# A nanobody against a winged helix-turn-helix regulator

The target is a winged helix-turn-helix transcriptional regulator from Amycolatopsis, possibly one domain of it: MTNKPDDLLGYVYEWLADQLTERIKSGDLPPMAPLPAERNLAAAYGVSLGTARHATRVLRKRGLVITVRSKGTYVAPQEPDQQ

The starting binder is a 120-residue nanobody: EVQLVESGGGLVQAGGSLRLSCAASGFTLSSYDTTWYRQAPGKEREWVAAIESDGSTYYADSVKGRFTISRDNSKNTVYLQMNSLKPEDTAVYYCNVDKIRNGRVVEDYWGQGTQVTVSS

The site centers on a helical stretch of the target bearing Gly50, Arg53, His54, Arg57, Arg60 and Lys61, flanked by Tyr11 and Tyr13 and by a strand containing Ile66 and Thr67. The binder meets it with its framework and three variable loops, CDR1 to CDR3. Numbering runs sequentially along each chain, without an antibody scheme, and all mutations are in the binder. Every structure and binding outcome here is computed rather than measured.

## The basic patch and the neighboring strand

The first design is E52G+G103E+R104G. Binder Glu52 forms a salt bridge with target Arg57, Gly103 makes a backbone-to-backbone hydrogen bond with target Thr67, and Arg104 rests against target Ile66. It seems that this variant binds far less strongly than the start, and no reliable pose emerges. Losing a charge pair and disturbing the strand contact could both contribute.

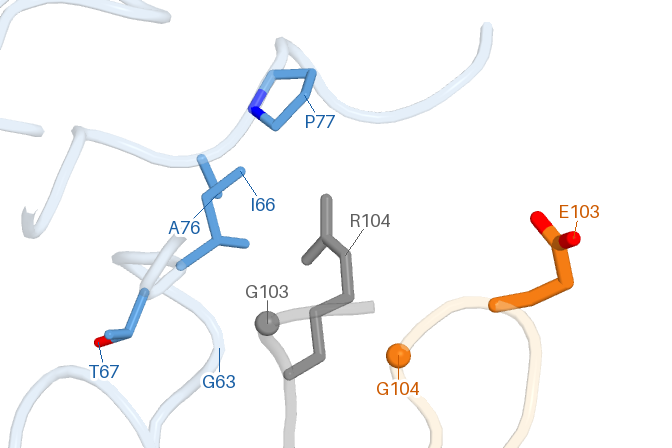
R104G and G103E on the earlier pose near target Ile66 and Thr67, with old side chains gray, new ones orange and target residues blue. Here and below, any dashes link polar atoms that lie close in one sampled model; the description keeps to bonds found in a majority of the models.

E52D+G103L+D108L changes the same Glu52 and Gly103, along with Asp108, which pairs with target Lys61. The binder is predicted to hold the target much less firmly, and its placement is uncertain. Aspartate may fall short of Arg57, and leucine cannot replace the charge at 108.

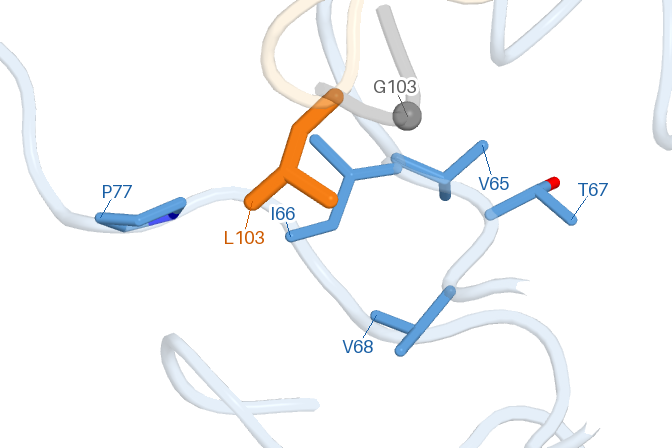
G103L on the earlier pose, near target Ile66, Thr67 and Val68.

D98E+R104Y+D108E lengthens binder Asp98, which bridges target Arg57 and Lys61, and Asp108, another partner of Lys61. It also replaces the arginine against Ile66. Binding is likely to be far poorer, with no dependable pose. Both acids keep their charge, so their reach or the new tyrosine may be responsible.

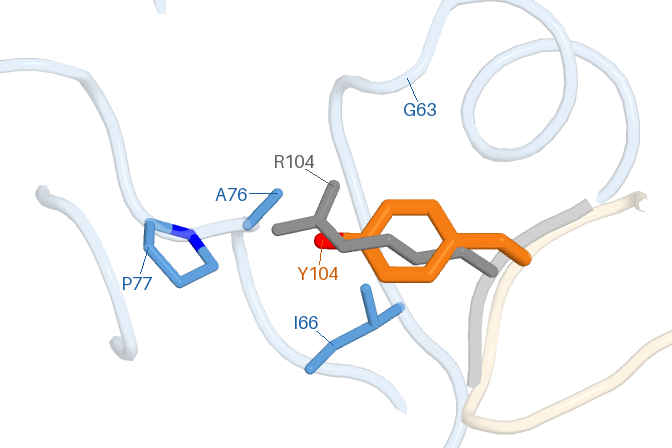
R104Y near target Ile66 and Pro77.

## CDR2 and the surface around target Arg53

Y58N+V105I replaces binder Tyr58, which lies over target Gly50, Arg53 and His54, and Val105, which touches target Arg60 and Lys61. The variant is predicted to bind more strongly and becomes the running best. Asn58 hydrogen-bonds to the backbone of Gly50 while still touching Gly50 and Arg53. Ile105 keeps the valine's partners, and binder Ile100 gains contact with Arg60. A small polar residue plausibly suits the backbone left exposed by glycine, although either mutation could supply the gain.

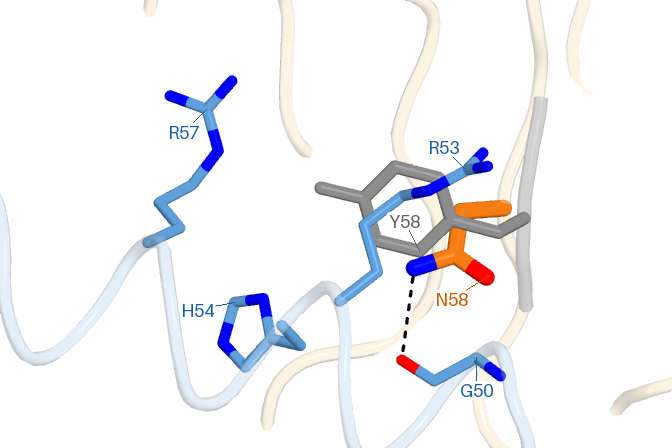
Y58N beside target Gly50, Arg53, His54 and Arg57.

S56R replaces a serine that only grazes target Arg53. The modelled binder holds the target more firmly, and this mutation is carried forward too. Arg56 lies against Arg53 and forms a salt bridge with target Glu38. The added contact apparently outweighs the cost of bringing two positive charges together.

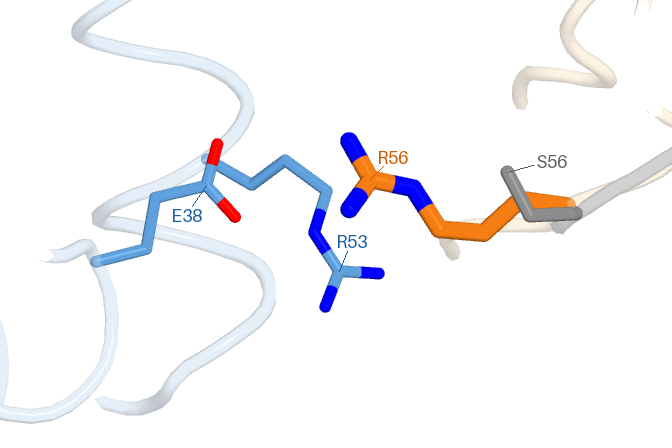
S56R with target Glu38 and Arg53.

N58D+I105G+D108N alters the asparagine bonded to target Gly50, the isoleucine against Arg60 and Lys61, and the aspartate paired with Lys61. Binding is expected to be much poorer, and the pose is unresolved. Aspartate lacks asparagine's hydrogen-bond donor, glycine removes packing, and asparagine at 108 removes a charge, so any of them could matter.

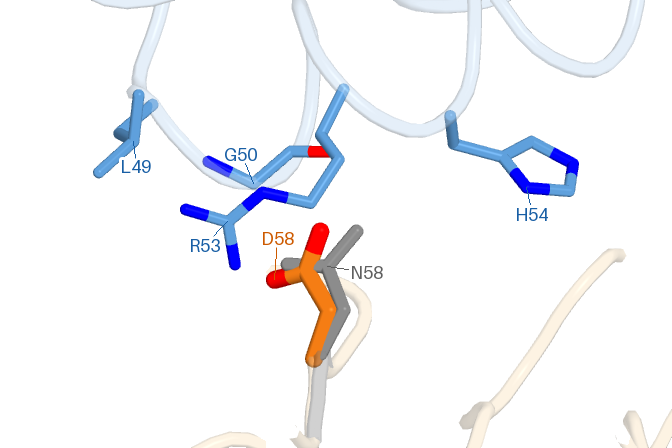
N58D on the earlier pose, near target Gly50, Arg53 and His54.

R56K+D98Y+G103P changes the binder's contacts with target Glu38 and Arg53, with Arg57 and Lys61, and with Thr67, respectively. This variant seems to bind far less strongly than the running best and has no convincing placement. Tyrosine gives up two salt bridges, while proline restricts the backbone and lacks its amide hydrogen. Both are plausible causes.

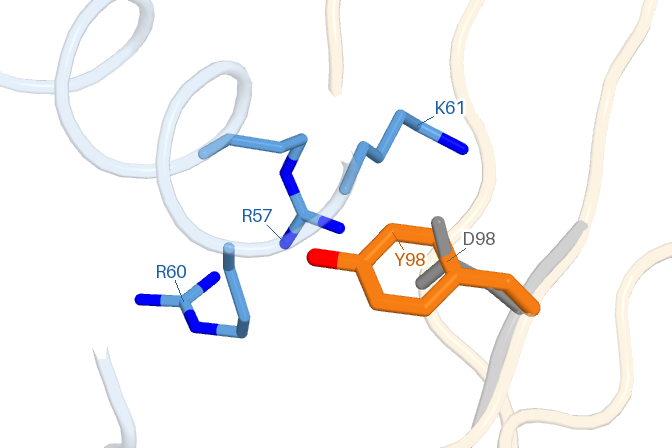
D98Y on the earlier pose, near target Arg57, Arg60 and Lys61.

N58L+I105Y replaces the asparagine at target Gly50 and the isoleucine at Arg60 and Lys61. The predicted hold is much weaker, and the binder shifts. Leu58 touches target Leu49 and Arg53 without the hydrogen bond, while Tyr105 keeps the same partners. Binder Asp98 and Asp108 gain contacts with Arg57, but Asp33 loses it, and Glu44 loses its backbone bond to target Tyr11. Local changes thus appear able to unsettle distant contacts.

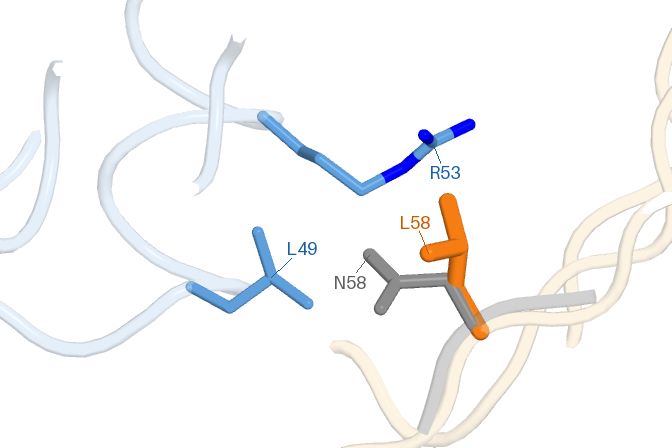
N58L near target Leu49 and Arg53, with the old binder laid onto the new pose.

## Around target Arg57 and Lys61

D98E alone adds one methylene to the acid bridging target Arg57 and Lys61. If it is made, binding is likely to be far poorer, and no trustworthy pose results. Since the charge is unchanged, geometry is the likely issue in this particular sequence.

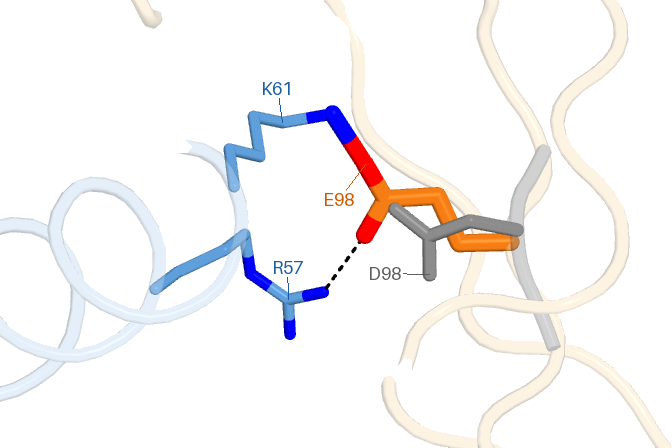
D98E with target Arg57 and Lys61.

R104L+D108N replaces the arginine against target Ile66 and neutralizes the aspartate paired with Lys61. The variant appears to bind much less strongly, without a settled pose. Leucine might seem a natural partner for isoleucine, but its effect cannot be separated from that of the lost charge.

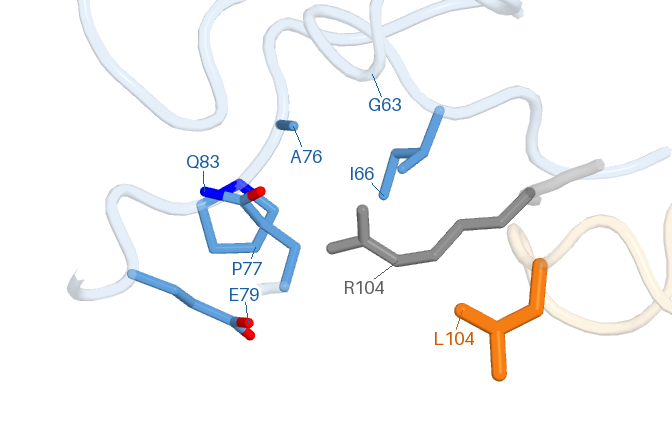
R104L on the earlier pose, near target Ile66 and Pro77.

T35W enlarges a CDR1 threonine that scarcely reaches target Arg57. The binder is predicted to hold the target about as firmly, and the running best stays. Trp35 packs against Arg57, which gains hydrogen bonds to binder Tyr37 and Asn96 but loses its salt bridges to Asp33 and Glu52. The gains and losses seem to cancel.

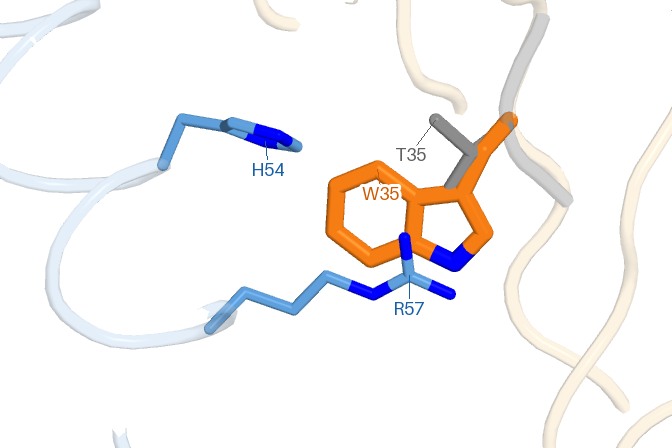
T35W beside target His54 and Arg57.

Y32A+T35I+D98E changes binder Tyr32, which has no steady target contact, along with that same Thr35 and the aspartate bridging Arg57 and Lys61. Binding is likely to be better, and all three mutations enter the running best. Ala32 makes no steady contact either. Ile35 packs against Arg57 without displacing Asp33 or Glu52, while Glu98 keeps both salt bridges and adds packing on Lys61. Because D98E alone is strongly unfavorable in the predictions, its effect evidently depends on its companions. Ile35 may position Arg57 to suit the longer acid, but Ala32 could also contribute.

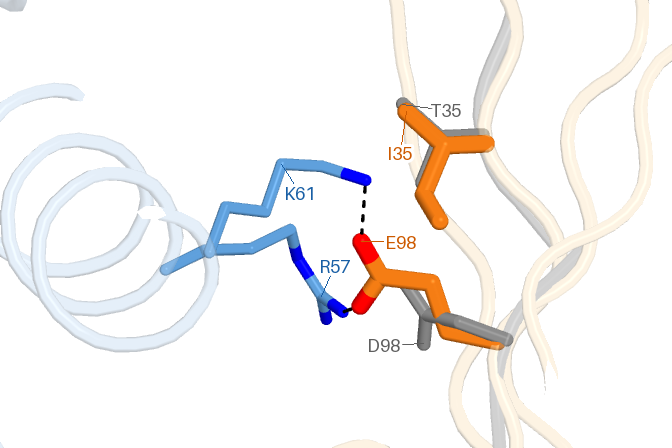
D98E and T35I with target Arg57 and Lys61.

I35E+E98I+I100D replaces the isoleucines against target Arg57 and Arg60 with acids and removes the acid bridging Arg57 and Lys61. It seems that this variant binds far less strongly. Glu35 pairs with Arg57 and Lys61, Asp100 pairs with Arg60, and Ile98 touches Lys61. Binder Tyr37 gains a hydrogen bond to Lys61 but leaves target His54, and Trp47 leaves target Gly50. The new salt bridges may not repay the lost packing and the cost of stripping water from charged groups.

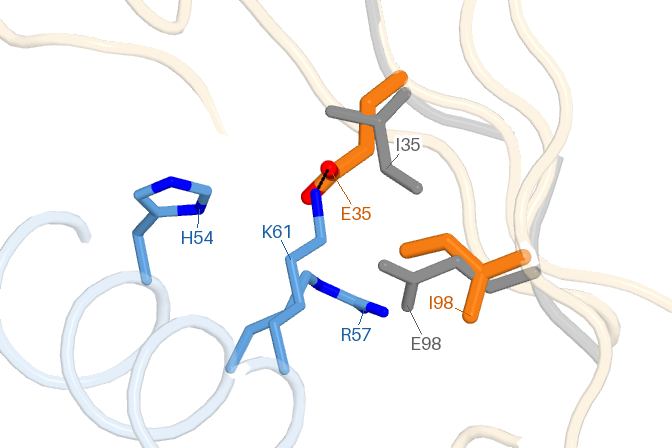
E98I and I35E near target His54, Arg57 and Lys61.

D108W replaces an aspartate that now only brushes target Lys61. The computed hold is much weaker. Trp108 finds no steady contact, the pose shifts, and binder Asn96 loses its hydrogen bond to Lys61. Added bulk or lost negative charge may disturb CDR3, even from the edge of the interface.

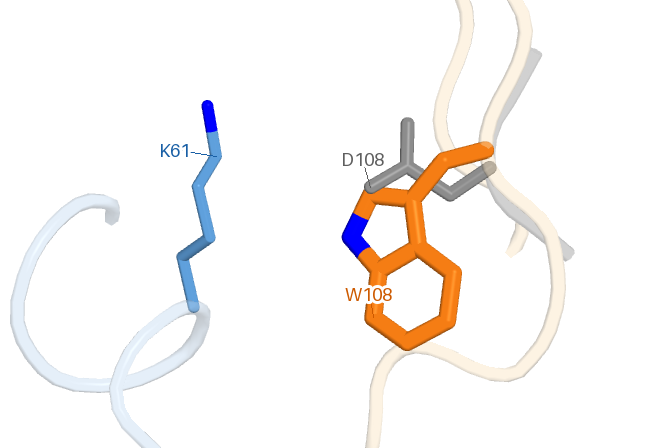
D108W near target Lys61.

## Along CDR3 and CDR2

N58Q+E98Y+R104F alters the hydrogen bond to target Gly50, the salt bridges to Arg57 and Lys61, and the contact with Ile66. Binding is expected to be far poorer, and the binder cannot be placed reliably. Glutamine may be too long for the backbone bond, and tyrosine lacks the charge, but neither is tested alone.

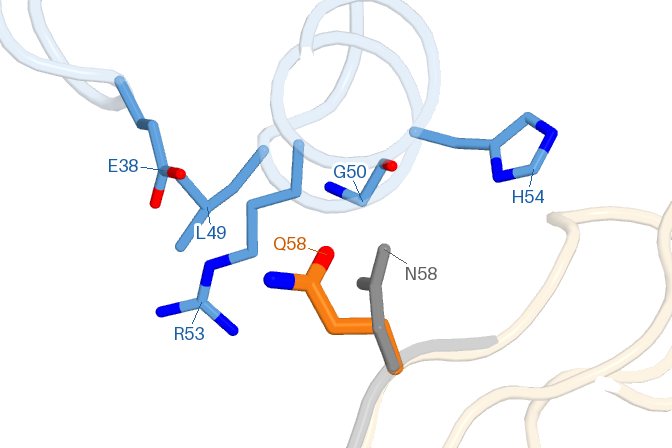
N58Q on the earlier pose, near target Gly50, Arg53 and His54.

E107K reverses the charge of a CDR3 residue with no steady target contact. The variant seems to bind about as strongly as the running best and is not kept. Lys107 also stays clear of the target, which probably explains the tolerance.

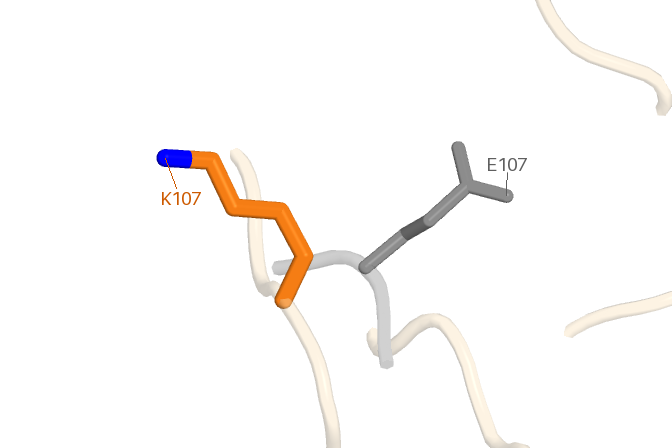
E107K, with no target residue close enough to be drawn.

N96D+I100W+G103F changes the asparagine hydrogen-bonded to target Lys61, the isoleucine against Arg60, and the glycine bonded to Thr67. The binder is predicted to hold much less firmly. Asp96 forms a salt bridge with Lys61 and Trp100 touches Arg60, while Phe103 meets target Val68 and loses the Thr67 bond. That loss or the extra bulk may outweigh the new charge pair.

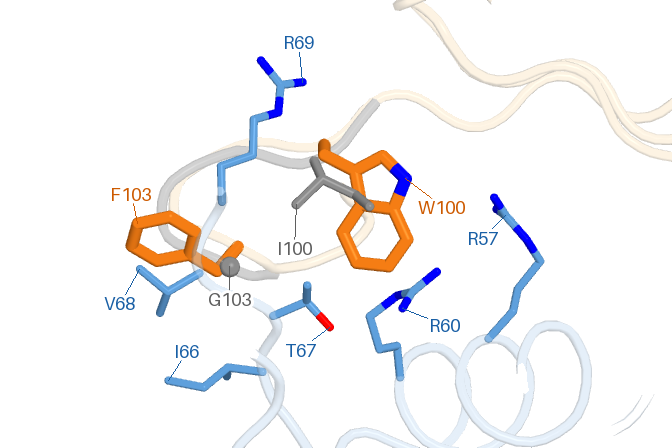
G103F and I100W near target Arg60, Thr67 and Val68.

N58Y restores the original tyrosine in place of the asparagine bonded to target Gly50. Binding is likely to be poorer. Tyr58 covers Gly50, Arg53 and His54 and hydrogen-bonds to Arg57, but gives up the backbone bond. This single mutation supports a preference for asparagine despite tyrosine's broader contact.

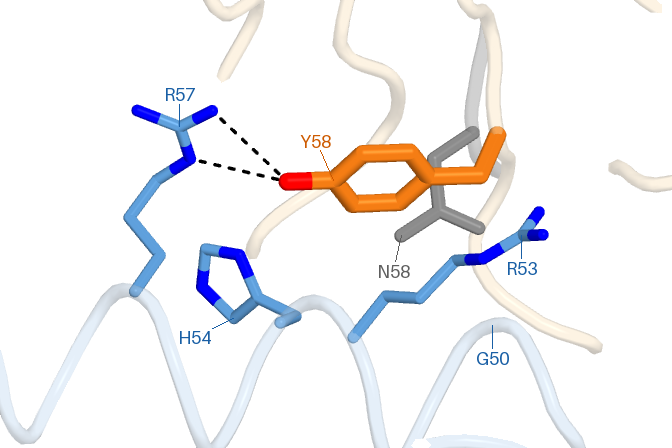
N58Y with target Gly50, Arg53, His54 and Arg57.

A50Y+R56Y+T57I replaces binder Ala50, which grazes target Arg57, and binder Thr57, which grazes target Arg53. It also replaces Arg56, which still lies against Arg53 but no longer pairs with Glu38. The variant appears to bind far less strongly, with no clear pose. Crowding in CDR2 is a possible cause.

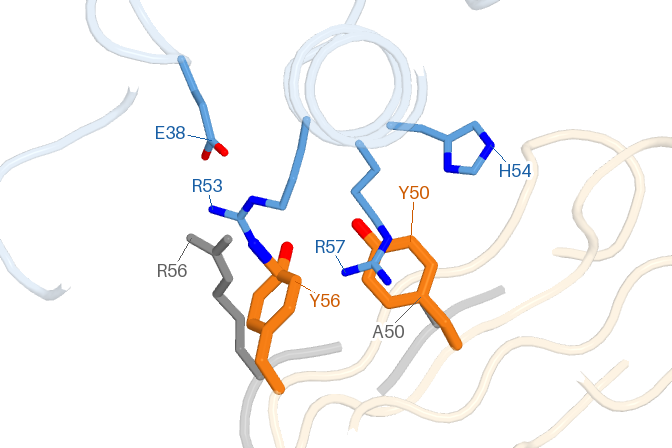
R56Y and A50Y near target Glu38, Arg53, His54 and Arg57.

## The whole interface

The best design overall carries Y32A+T35I+S56R+Y58N+D98E+V105I: EVQLVESGGGLVQAGGSLRLSCAASGFTLSSADTIWYRQAPGKEREWVAAIESDGRTNYADSVKGRFTISRDNSKNTVYLQMNSLKPEDTAVYYCNVEKIRNGRIVEDYWGQGTQVTVSS

It is predicted to bind far better than the start, with moderate confidence in the modelled interface.

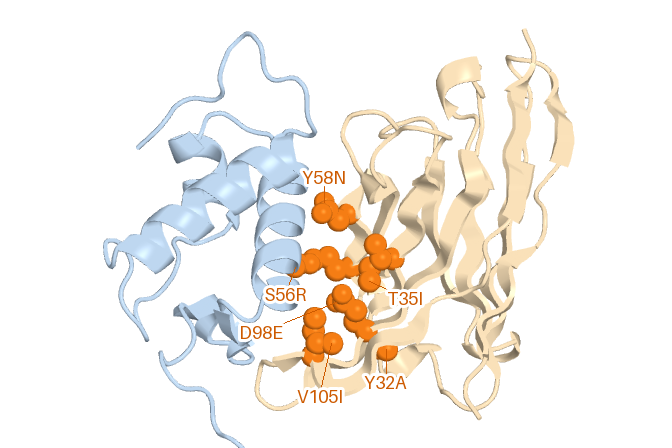
The final complex, with the target pale blue, the binder pale orange and side chains that differ from the start as orange spheres.

The predictions favor a binder that meets the target's basic residues with both charge and packing. Binder Asp33, Glu52 and Glu98 pair with target Arg57, while Glu98 and Asn96 engage Lys61. Isoleucines at 35, 100 and 105 pack against Arg57, Arg60 and Lys61, whose long side chains offer nonpolar surface. Glu98 is favored only in company with Ala32 and Ile35.

In CDR2, the favored residues are Asn58 for the backbone of target Gly50 and Arg56 against target Arg53. In the framework, Tyr37 and Trp47 cover target His54, Trp47 and Glu44 bond to Tyr13 and Tyr11, and Asp61 bonds to target Ser48, though none of these binder positions is varied.

The predictions also favor keeping Gly103 and Arg104 at the target's strand, and an acid at 98, although replacements of this kind are tested only alongside other mutations. They argue against tryptophan at 108, tyrosine at 58, and trading well-placed packing for extra salt bridges.